The target is a Holliday junction resolvase from an unclassified Caudoviricetes virus, possibly a single domain of it.

Target sequence: MNGKGFEKLIKESCVLQGVDITRLFDAGSYVGGEQTGTGRRFTTKNICDFILFDEGKIVFVEAKHRKQSITFESITQRKGLQKKYEASSQGKLLDCGLLVWFGNVEQCWWVHVGALDELQFITGKKSFNAKDCMKLSEEHPALCMLVDQYVPTGKRAMKLDMKTFVFDC

Starting minibinder: NEEEEEKRKEEQEAQVDLLEELLEHFLQQPDMSPERKRKLLENIEIAAAQSDSDESEKEEMRRVLKEFREKLERILSQ

The two are predicted to dock like this:
Amino acid sequence: MNGKGFEKLIKESCVLQGVDITRLFDAGSYVGGEQTGTGRRFTTKNICDFILFDEGKIVFVEAKHRKQSITFESITQRKGLQKKYEASSQGKLLDCGLLVWFGNVEQCWWVHVGALDELQFITGKKSFNAKDCMKLSEEHPALCMLVDQYVPTGKRAMKLDMKTFVFDC
Amino acid sequence: NEEEEEKRKEEQEAQVDLLEELLEHFLQQPDMSPERKRKLLENIEIAAAQSDSDESEKEEMRRVLKEFREKLERILSQ
């Protein structure tokens, strides 16, 4: 499964469970092709890939597909926004995190943005993998969760349980 | 008790500030269609009303959302 396949899986899993999902596109500037005066720079980067709405919660989701690990630097470009979410983490309305697919273990992990500093401290590395996520989840189960995989009744294709992390259950 | 209440107030202010920042971000999306902007705003309004936030936080969110809805409709009616 590639990154496009992972995004499709997220969308289909949300639709199946009645979680309202909106995909954000980075640049209205590249939609429709050649309109920008600034060339191909996507300077109007969106906050995240998806916004989820369910039962009084708005969850901003950045989707990452990696074989084995993801670098912290690839995430920290949103530090201003992430710092605001960290200050308001476990808030009643707004939340923000990463859905990371690790292809080598075929696992999807939810990592709350408020956990990134702790994850970096625990690993002592410039990147983290699924084992690092598991370690974080043992100490901070509300901030890092293995997203359950299931096969819907009467189906063969796997889906993600998107309600695992949206409701803090 | 007083420290806990001040902490809650700070968290509430941060959530409202985040909502404002989000709304400004959406308003500035040049390629998002008017229909899509209205739908997104509607979804945010519904989520805010259904949230576990306390009533003072919800009142502030309603005020912010109403202000942005008025701004959005003004822009789209030009």
């Amino acid at each position: 499964m590639n990154g496009k396949g992972f995004e499709k899986l997220i969308k289909e899993s949300c639709v199946l469970q009645g979680v309202d999902i909106t995909r954000l596109f980075d640049a209205g500037s590249y939609v429709g092709g050649e309109q920008t005066g600034t060339g191909r720079r996507f300077t109007t980067k969106n906050i995240c890939d998806f916004i989820l709405f369910d039962e009084g919660k708005i969850v901003f989701v950045e989707a990452k597909h990696r074989k084995q690990s993801i670098t912290f630097e690839s995430i920290t470009q949103r530090k201003g926004l992430q710092k605001k979410y960290e200050a308001s983490s476990q808030g009643k309305l707004l939340d923000c995190g990463l859905l990371v697919w690790f292809g080598n273990v075929e696992q999807c992990w939810w990592v709350h943005v408020g956990a990134l500093d702790e994850l970096q401290f625990i690993t002592g590395k410039k990147s983290f993998n699924a084992k690092d996520c598991m370690k974080l989840s043992e100490e901070h189960p509300a901030l890092c969760m293995l997203v359950d995989q299931y096969v819907p009744t009467g189906k063969r294709a796997m889906k993600l349980d998107m309600k695992t992390f949206v409701f803090d259950c | 008790n007083e420290e806990e209440e001040e902490k809650r107030k700070e968290e509430q202010e941060a959530q409202v500030d985040l909502l404002e920042e989000l709304l400004e971000h959406f308003l500035q999306q040049p390629d998002m269609s008017p229909e899509r902007k209205r739908k997104l705003l509607e979804n945010i309004e519904i989520a805010a009303a259904q949230s576990d936030s306390d009533e003072s936080e919800k009142e502030e969110m309603r005020r912010v959302l109403k202000e942005f809805r008025e701004k959005l409709e003004r822009i789209l009616s030009q």

Every structure and binding outcome here is a computed prediction, not a measurement.

## Step 1: Helix 2 and the following loop

Is A47L+Q50E+D52N predicted to harm binding?

Result: Yes, severely, compared with the starting design, our reference. Binder Ala47 originally rests against target Ile58, while positions 50 and 52 only graze the target. The variant cannot be placed confidently, so we cannot tell which edit is responsible.

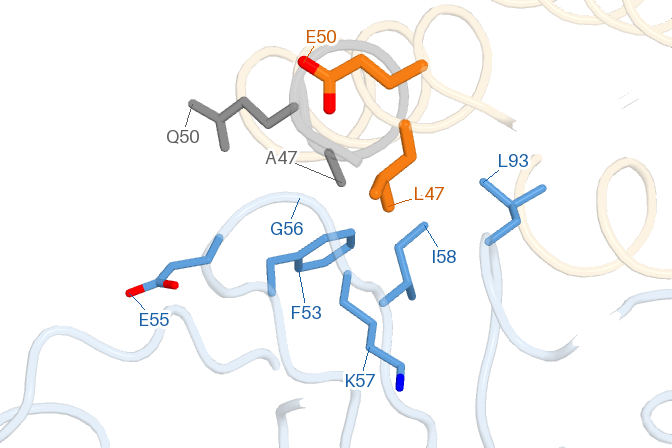
A47L and Q50E near target Glu55, Gly56 and Ile58, with old side chains gray, new ones orange and target residues blue. Throughout, dashed lines are the polar contacts of just the one model drawn; some don't hold up in repeat predictions, and the text doesn't count them.

## Step 2: Position 53

Weaker or stronger in the model: the binder with S53A?

Result: Neither, and the reference stays. This loop serine only brushes target Lys92 and Leu93, and alanine still brushes Lys92. The hydroxyl appears dispensable.

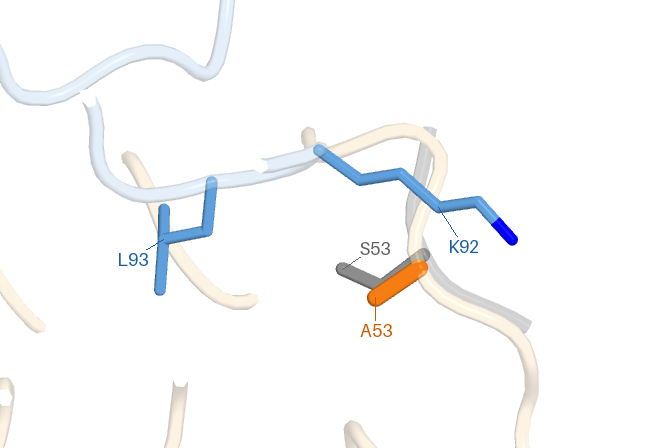
S53A beside target Lys92 and Leu93.

## Step 3: Position 43

What is the expected affinity change for N43K?

Result: A large increase, making this the new reference. On helix 2, Asn43 lies against target Phe53. Lysine keeps that contact and adds a salt bridge to target Asp20. It probably suits the site because its long carbon chain can cover the ring while its positive tip meets the acid.

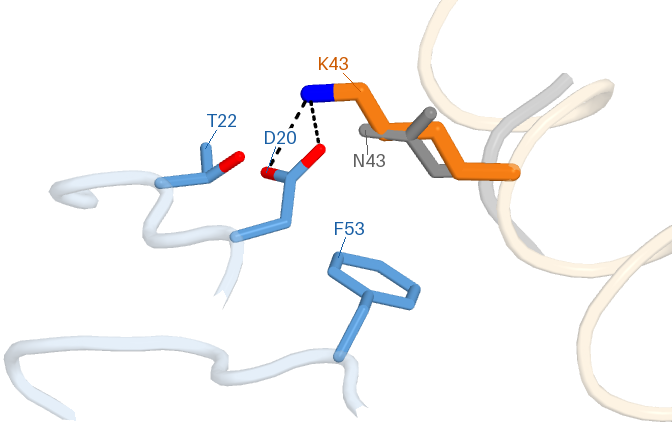
N43K with target Asp20, Thr22 and Phe53.

## Step 4: Positions 15 and 26

Is Q15K+F26Y likely to hurt binding?

Result: Yes, the predicted loss is large. On helix 1, Gln15 hydrogen-bonds to the backbone of target Leu93 and Leu94, whereas lysine merely leans on Leu94. Binder Phe26 nestles against target Leu24 and Ile51, but tyrosine finds no lasting contact. Either loss could explain the decline.

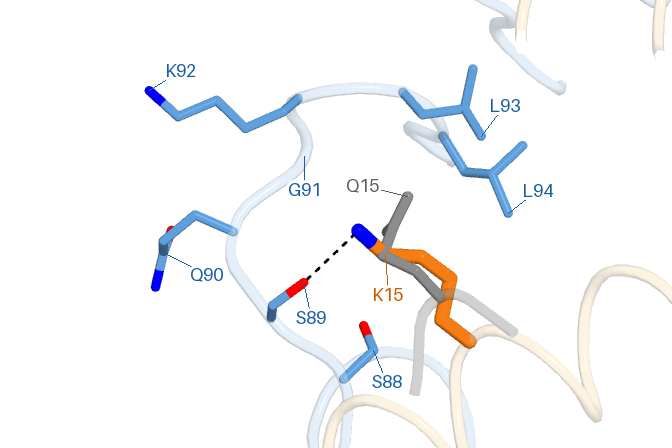
Q15K beside the target stretch from Ser88 to Leu94.

## Step 5: Positions 21 and 44

Should we expect E21Q+I44E to bind more weakly or more strongly?

Result: Much more weakly, with no reliable bound arrangement. Binder Glu21 makes only glancing contact, but Ile44 on helix 2 sits against target Phe53 and Ile58. A charge on that oily patch is the likelier culprit, though neither edit is tested alone.

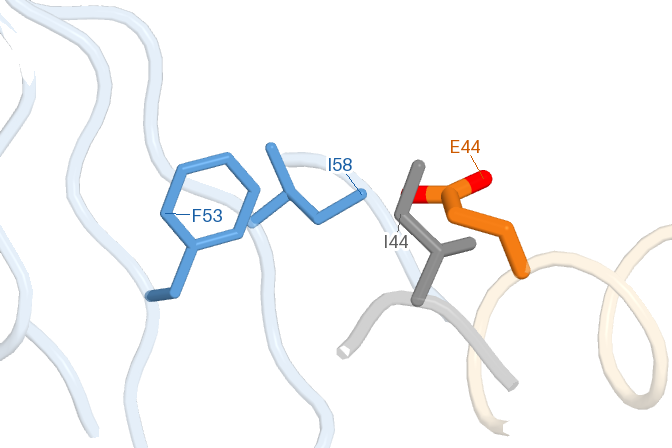
I44E with target Phe53 and Ile58.

## Step 6: Positions 47 and 50

What is the expected affinity change for A47Q+Q50R?

Result: An increase, and both edits join Lys43 in the reference. Binder Ala47 touches target Gly56 and Ile58. Glutamine extends along the target turn from Phe53 to Ile58, hydrogen-bonding to the backbone of Glu55 and Gly56. Arg50 remains peripheral, like the glutamine it replaces. The contacts point to Gln47, but the gain belongs to the pair.

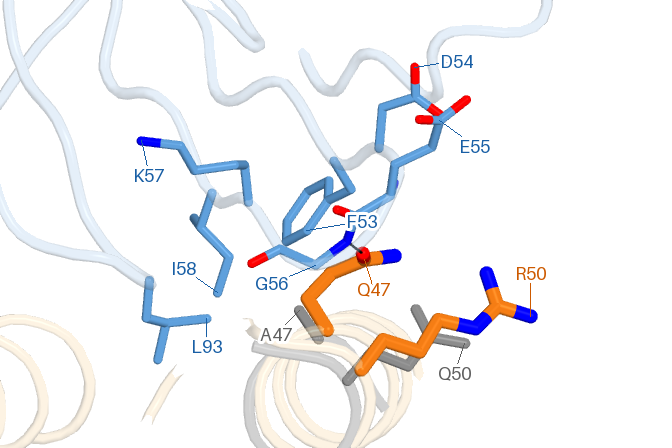
A47Q and Q50R along the target turn from Phe53 to Ile58.

## Step 7: Positions 19 and 61

Is L19N+M61Y predicted to be harmful?

Result: Yes, very, and the model cannot settle on a complex. In the reference, Leu19 on helix 1 skims target Leu94, and Met61 on helix 3 contacts target Leu93. Polar asparagine might disturb the binder's own helix packing, but this pair cannot separate the two edits.

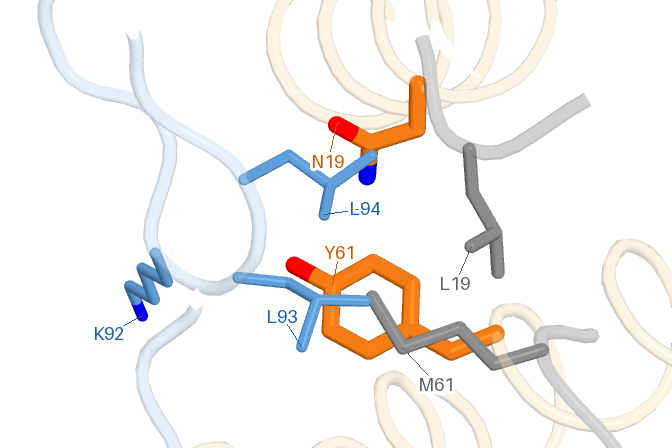
M61Y and L19N near target Lys92, Leu93 and Leu94.

## Step 8: Position 15

Weaker or stronger, by prediction: the binder with Q15R?

Result: Far weaker. Arginine lies against target Lys92, giving up glutamine's backbone bonds to Leu93 and Leu94. Binder His25 also loses its bond to target Asn46. This single edit shows that position 15 matters, probably because glutamine's amide can both donate and accept hydrogen bonds, while arginine and lysine side chains only donate.

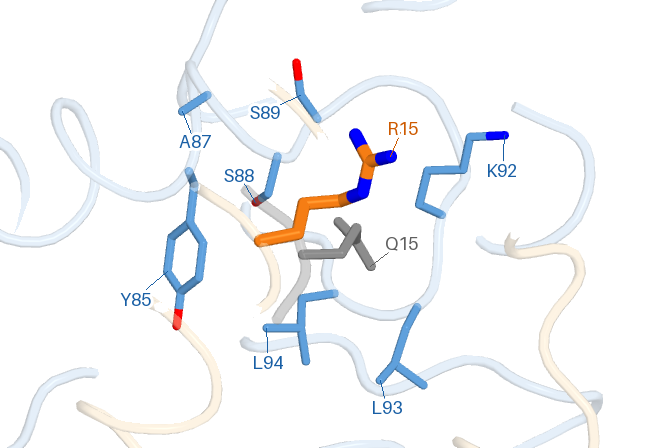
Q15R among target Tyr85, Ser88, Lys92, Leu93 and Leu94.

## Step 9: Positions 15, 25 and 32

How is affinity expected to change with Q15R+H25Y+M32R?

Result: It falls sharply. Binder Arg15 again forfeits the backbone bonds. Tyr25 keeps histidine's contact with target Ile47 but not its bond to Asn46, and loop residue 32 loses its faint touch on target Leu24. Q15R alone is enough for a large loss, so we learn little about its companions.

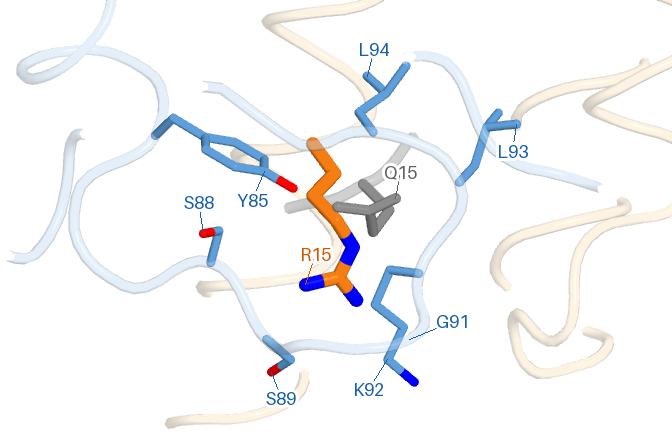
Q15R near target Ser88, Gly91, Lys92 and Leu94.

## Step 10: Positions 15, 47 and 48

Is Q15R+Q47A+A48I likely to impair binding?

Result: Yes, the model predicts a steep drop. The backbone bonds from binder positions 15 and 47 disappear together. Ile48, though larger than alanine, makes less contact with target Leu93. With Q15R present, the cost of the helix 2 edits remains unknown.

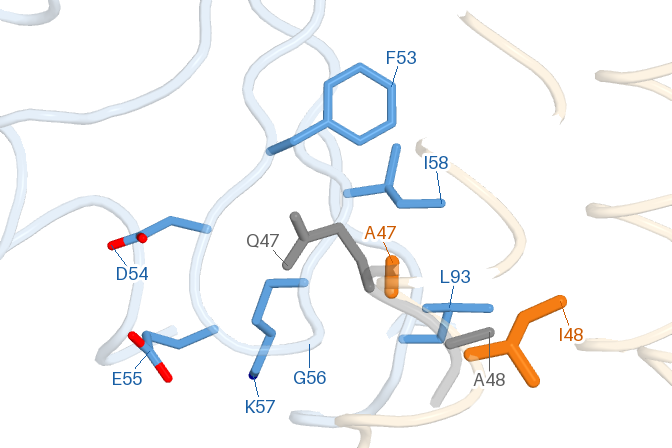
Q47A and A48I with target Phe53 through Ile58 and Leu93.

## Step 11: Position 25

Does H25Y make the modelled binding weaker or stronger?

Result: Neither, so the reference keeps histidine. Near the end of helix 1, both residues hydrogen-bond to target Asn46 and lie against it and Ile47. A ring with a polar group seems to serve in either form.

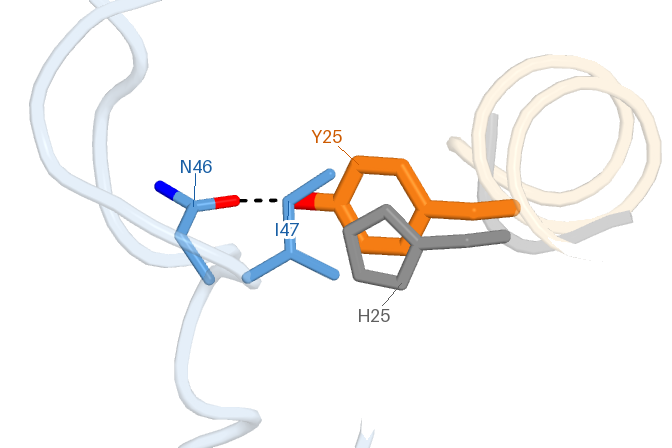
H25Y with target Asn46 and Ile47.

## Step 12: Positions 25, 32 and 61

What affinity change is predicted for H25Y+M32Y+M61Y?

Result: An increase, and all three tyrosines enter the reference. Binder Tyr25 keeps the bond to target Asn46 and also reaches Leu24. Tyr32 grazes target Leu24 and Tyr61 contacts Leu93, just as the methionines do. Elsewhere, binder Glu57 gains a salt bridge to target Lys92, while Leu40 leaves target Phe53.

Since H25Y alone is neutral, the gain probably needs at least one of the other edits. Tolerance of Tyr61 here also shifts suspicion in step 7 toward L19N.

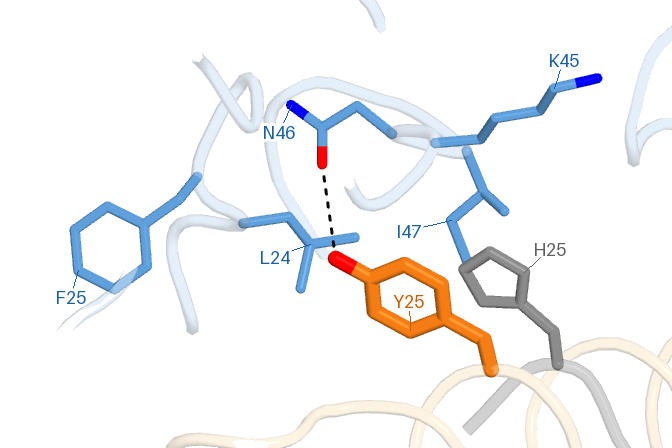
H25Y with target Leu24, Asn46 and Ile47.

## Step 13: Positions 19, 40 and 48

Is L19K+L40Y+A48F expected to damage binding?

Result: Yes, greatly, and no dependable complex emerges. Binder Leu19 and Leu40 hardly reach the target, while Ala48 fits against target Leu93. Adding a charge and two bulky rings may disrupt the binder's packing or crowd the interface, but the contacts cannot say.

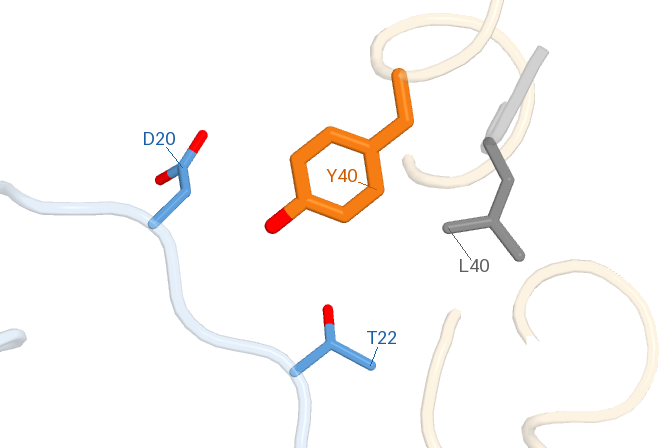
L40Y near target Asp20 and Thr22.

## Step 14: Positions 15, 31 and 71

Weaker or stronger in the prediction: Q15R+D31E+K71R?

Result: Weaker. Binder Arg15 loses glutamine's bonds to target Tyr85 and the Leu93 and Leu94 backbone. Binder Glu11 and Glu57 also lose their links to target Ser89 and Lys92. Glu31 only skims the target and Arg71 has no lasting contact, so Q15R is again the likely cause.

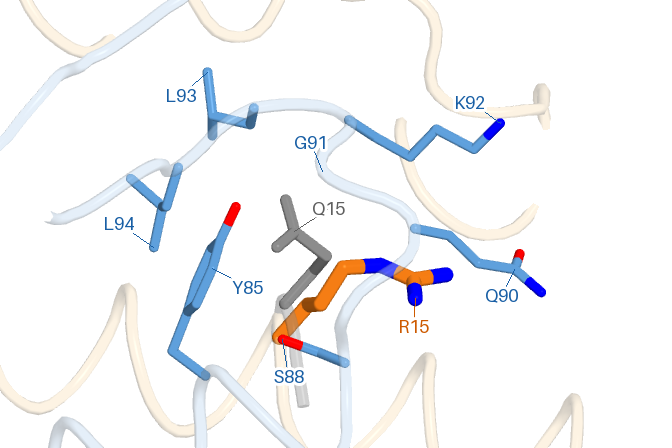
Q15R with target Tyr85, Ser88, Gln90 and Leu94.

## Step 15: Positions 18, 25 and 61

What is the expected affinity change for L18F+Y25W+Y61V?

Result: A decrease. On helix 1, Phe18 adds target Phe60 to leucine's contacts with Leu94 and Cys96. Trp25 exchanges the bond to target Asn46 for one to the Lys45 backbone. Val61 still meets target Leu93, but binder Glu57 loses its salt bridge. The contacts single out no cause, and added ones evidently guarantee no gain.

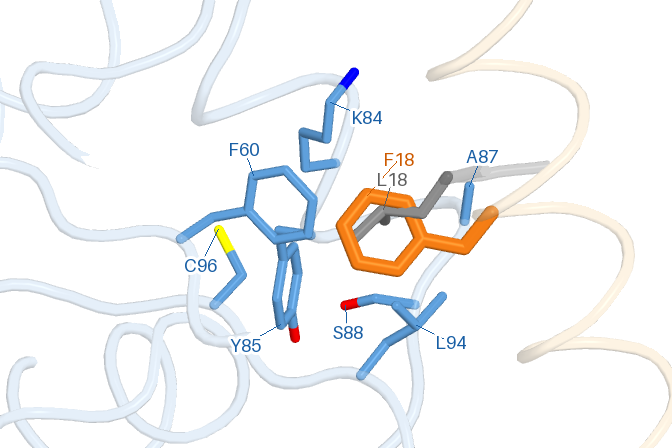
L18F with target Phe60, Tyr85, Leu94 and Cys96.

## Step 16: Positions 7 and 28

Is K7R+Q28E likely to harm binding?

Result: No, it is predicted to be neutral, and the reference stays. On helix 1, position 7 has no lasting target contact with either side chain, and position 28 loses only a passing touch on target Thr44. Both seem too peripheral to matter much.

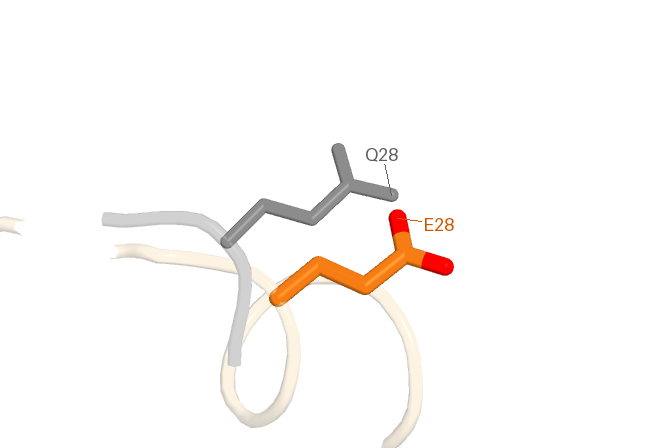
Q28E, with no target residue close enough to be drawn.

## Step 17: Positions 8, 22 and 53

Is the binder with R8M+L22E+S53F predicted to be weaker or stronger?

Result: Much weaker. Binder Met8 removes a positive charge near target Lys92, and the new ring at binder position 53 settles against Lys92 and Leu93, both seemingly helpful. On helix 1, however, Glu22 puts a charge where leucine meets target Phe60. Despite a new bond to target Tyr85, the cost of shielding that acid from water plausibly dominates, though L22E is not isolated.

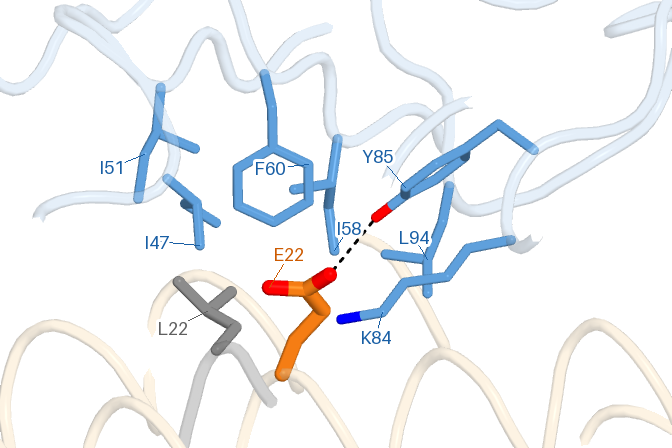
L22E among target Ile51, Ile58, Phe60 and Tyr85.

## Step 18: Positions 17 and 19

What affinity change should we expect from D17E+L19F?

Result: A decrease. Binder position 17 makes no lasting target contact either way. Phe19 presses against target Leu93 and Leu94, where leucine only skims Leu94, but binder Gln15 loses its backbone bonds to those same residues. The ring may gain its contacts at the expense of that anchor.

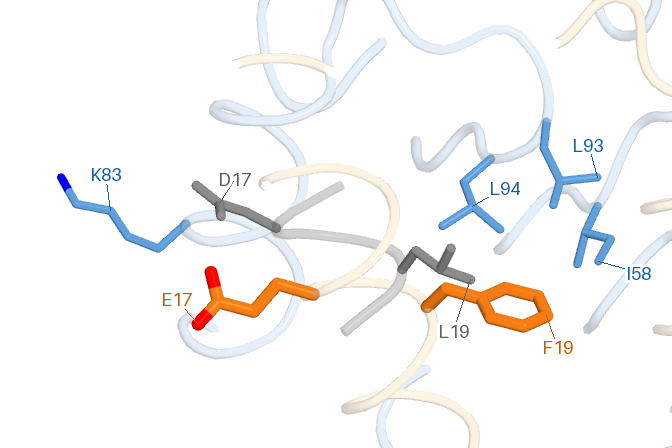
L19F and D17E near target Ile58, Lys83, Leu93 and Leu94.

## The best design

The best design is the reference from step 12, carrying H25Y+M32Y+N43K+A47Q+Q50R+M61Y. It is predicted to bind far better than the start, with a confidently modelled interface.

Final sequence: NEEEEEKRKEEQEAQVDLLEELLEYFLQQPDYSPERKRKLLEKIEIQAARSDSDESEKEEYRRVLKEFREKLERILSQ

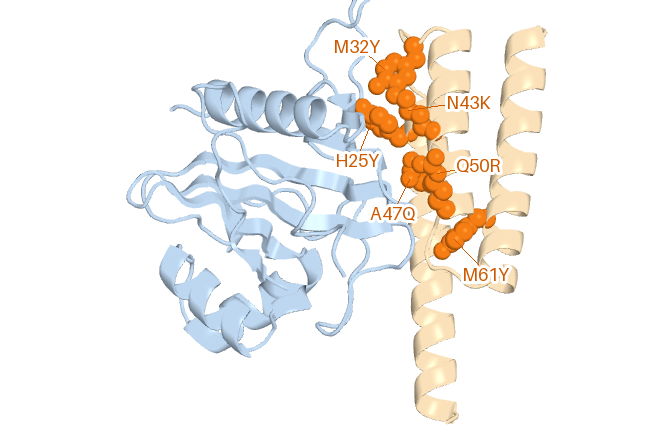
The final complex, with the target pale blue, the binder pale orange and side chains that differ from the start as orange spheres.

## What this target wants

The predictions favor a hydrophobic center with precisely placed polar anchors. The best-supported anchors, each tested by a single edit, are binder Gln15, bonding to the backbone of target Leu93 and Leu94, and binder Lys43, pairing with target Asp20. Binder Gln47 appears to add another at the target turn around Gly56.

In the center, the favored designs keep nonpolar side chains: binder Leu18 against target Leu94 and Cys96, Leu22 against Phe60, Phe26 against Ile51, and Ile44 against Phe53 and Ile58. Small Ala48 and larger Tyr61 of the binder both meet target Leu93, with binder Glu57 pairing with neighboring Lys92. At binder position 25, histidine or tyrosine supplies a ring that can bond to target Asn46.

The predictions argue most firmly against a positive side chain at binder position 15. On the less certain evidence of combined edits, they also disfavor acids at 22 and 44, bulk at 48, and replacing Leu19, which seems to matter despite scarcely touching the target.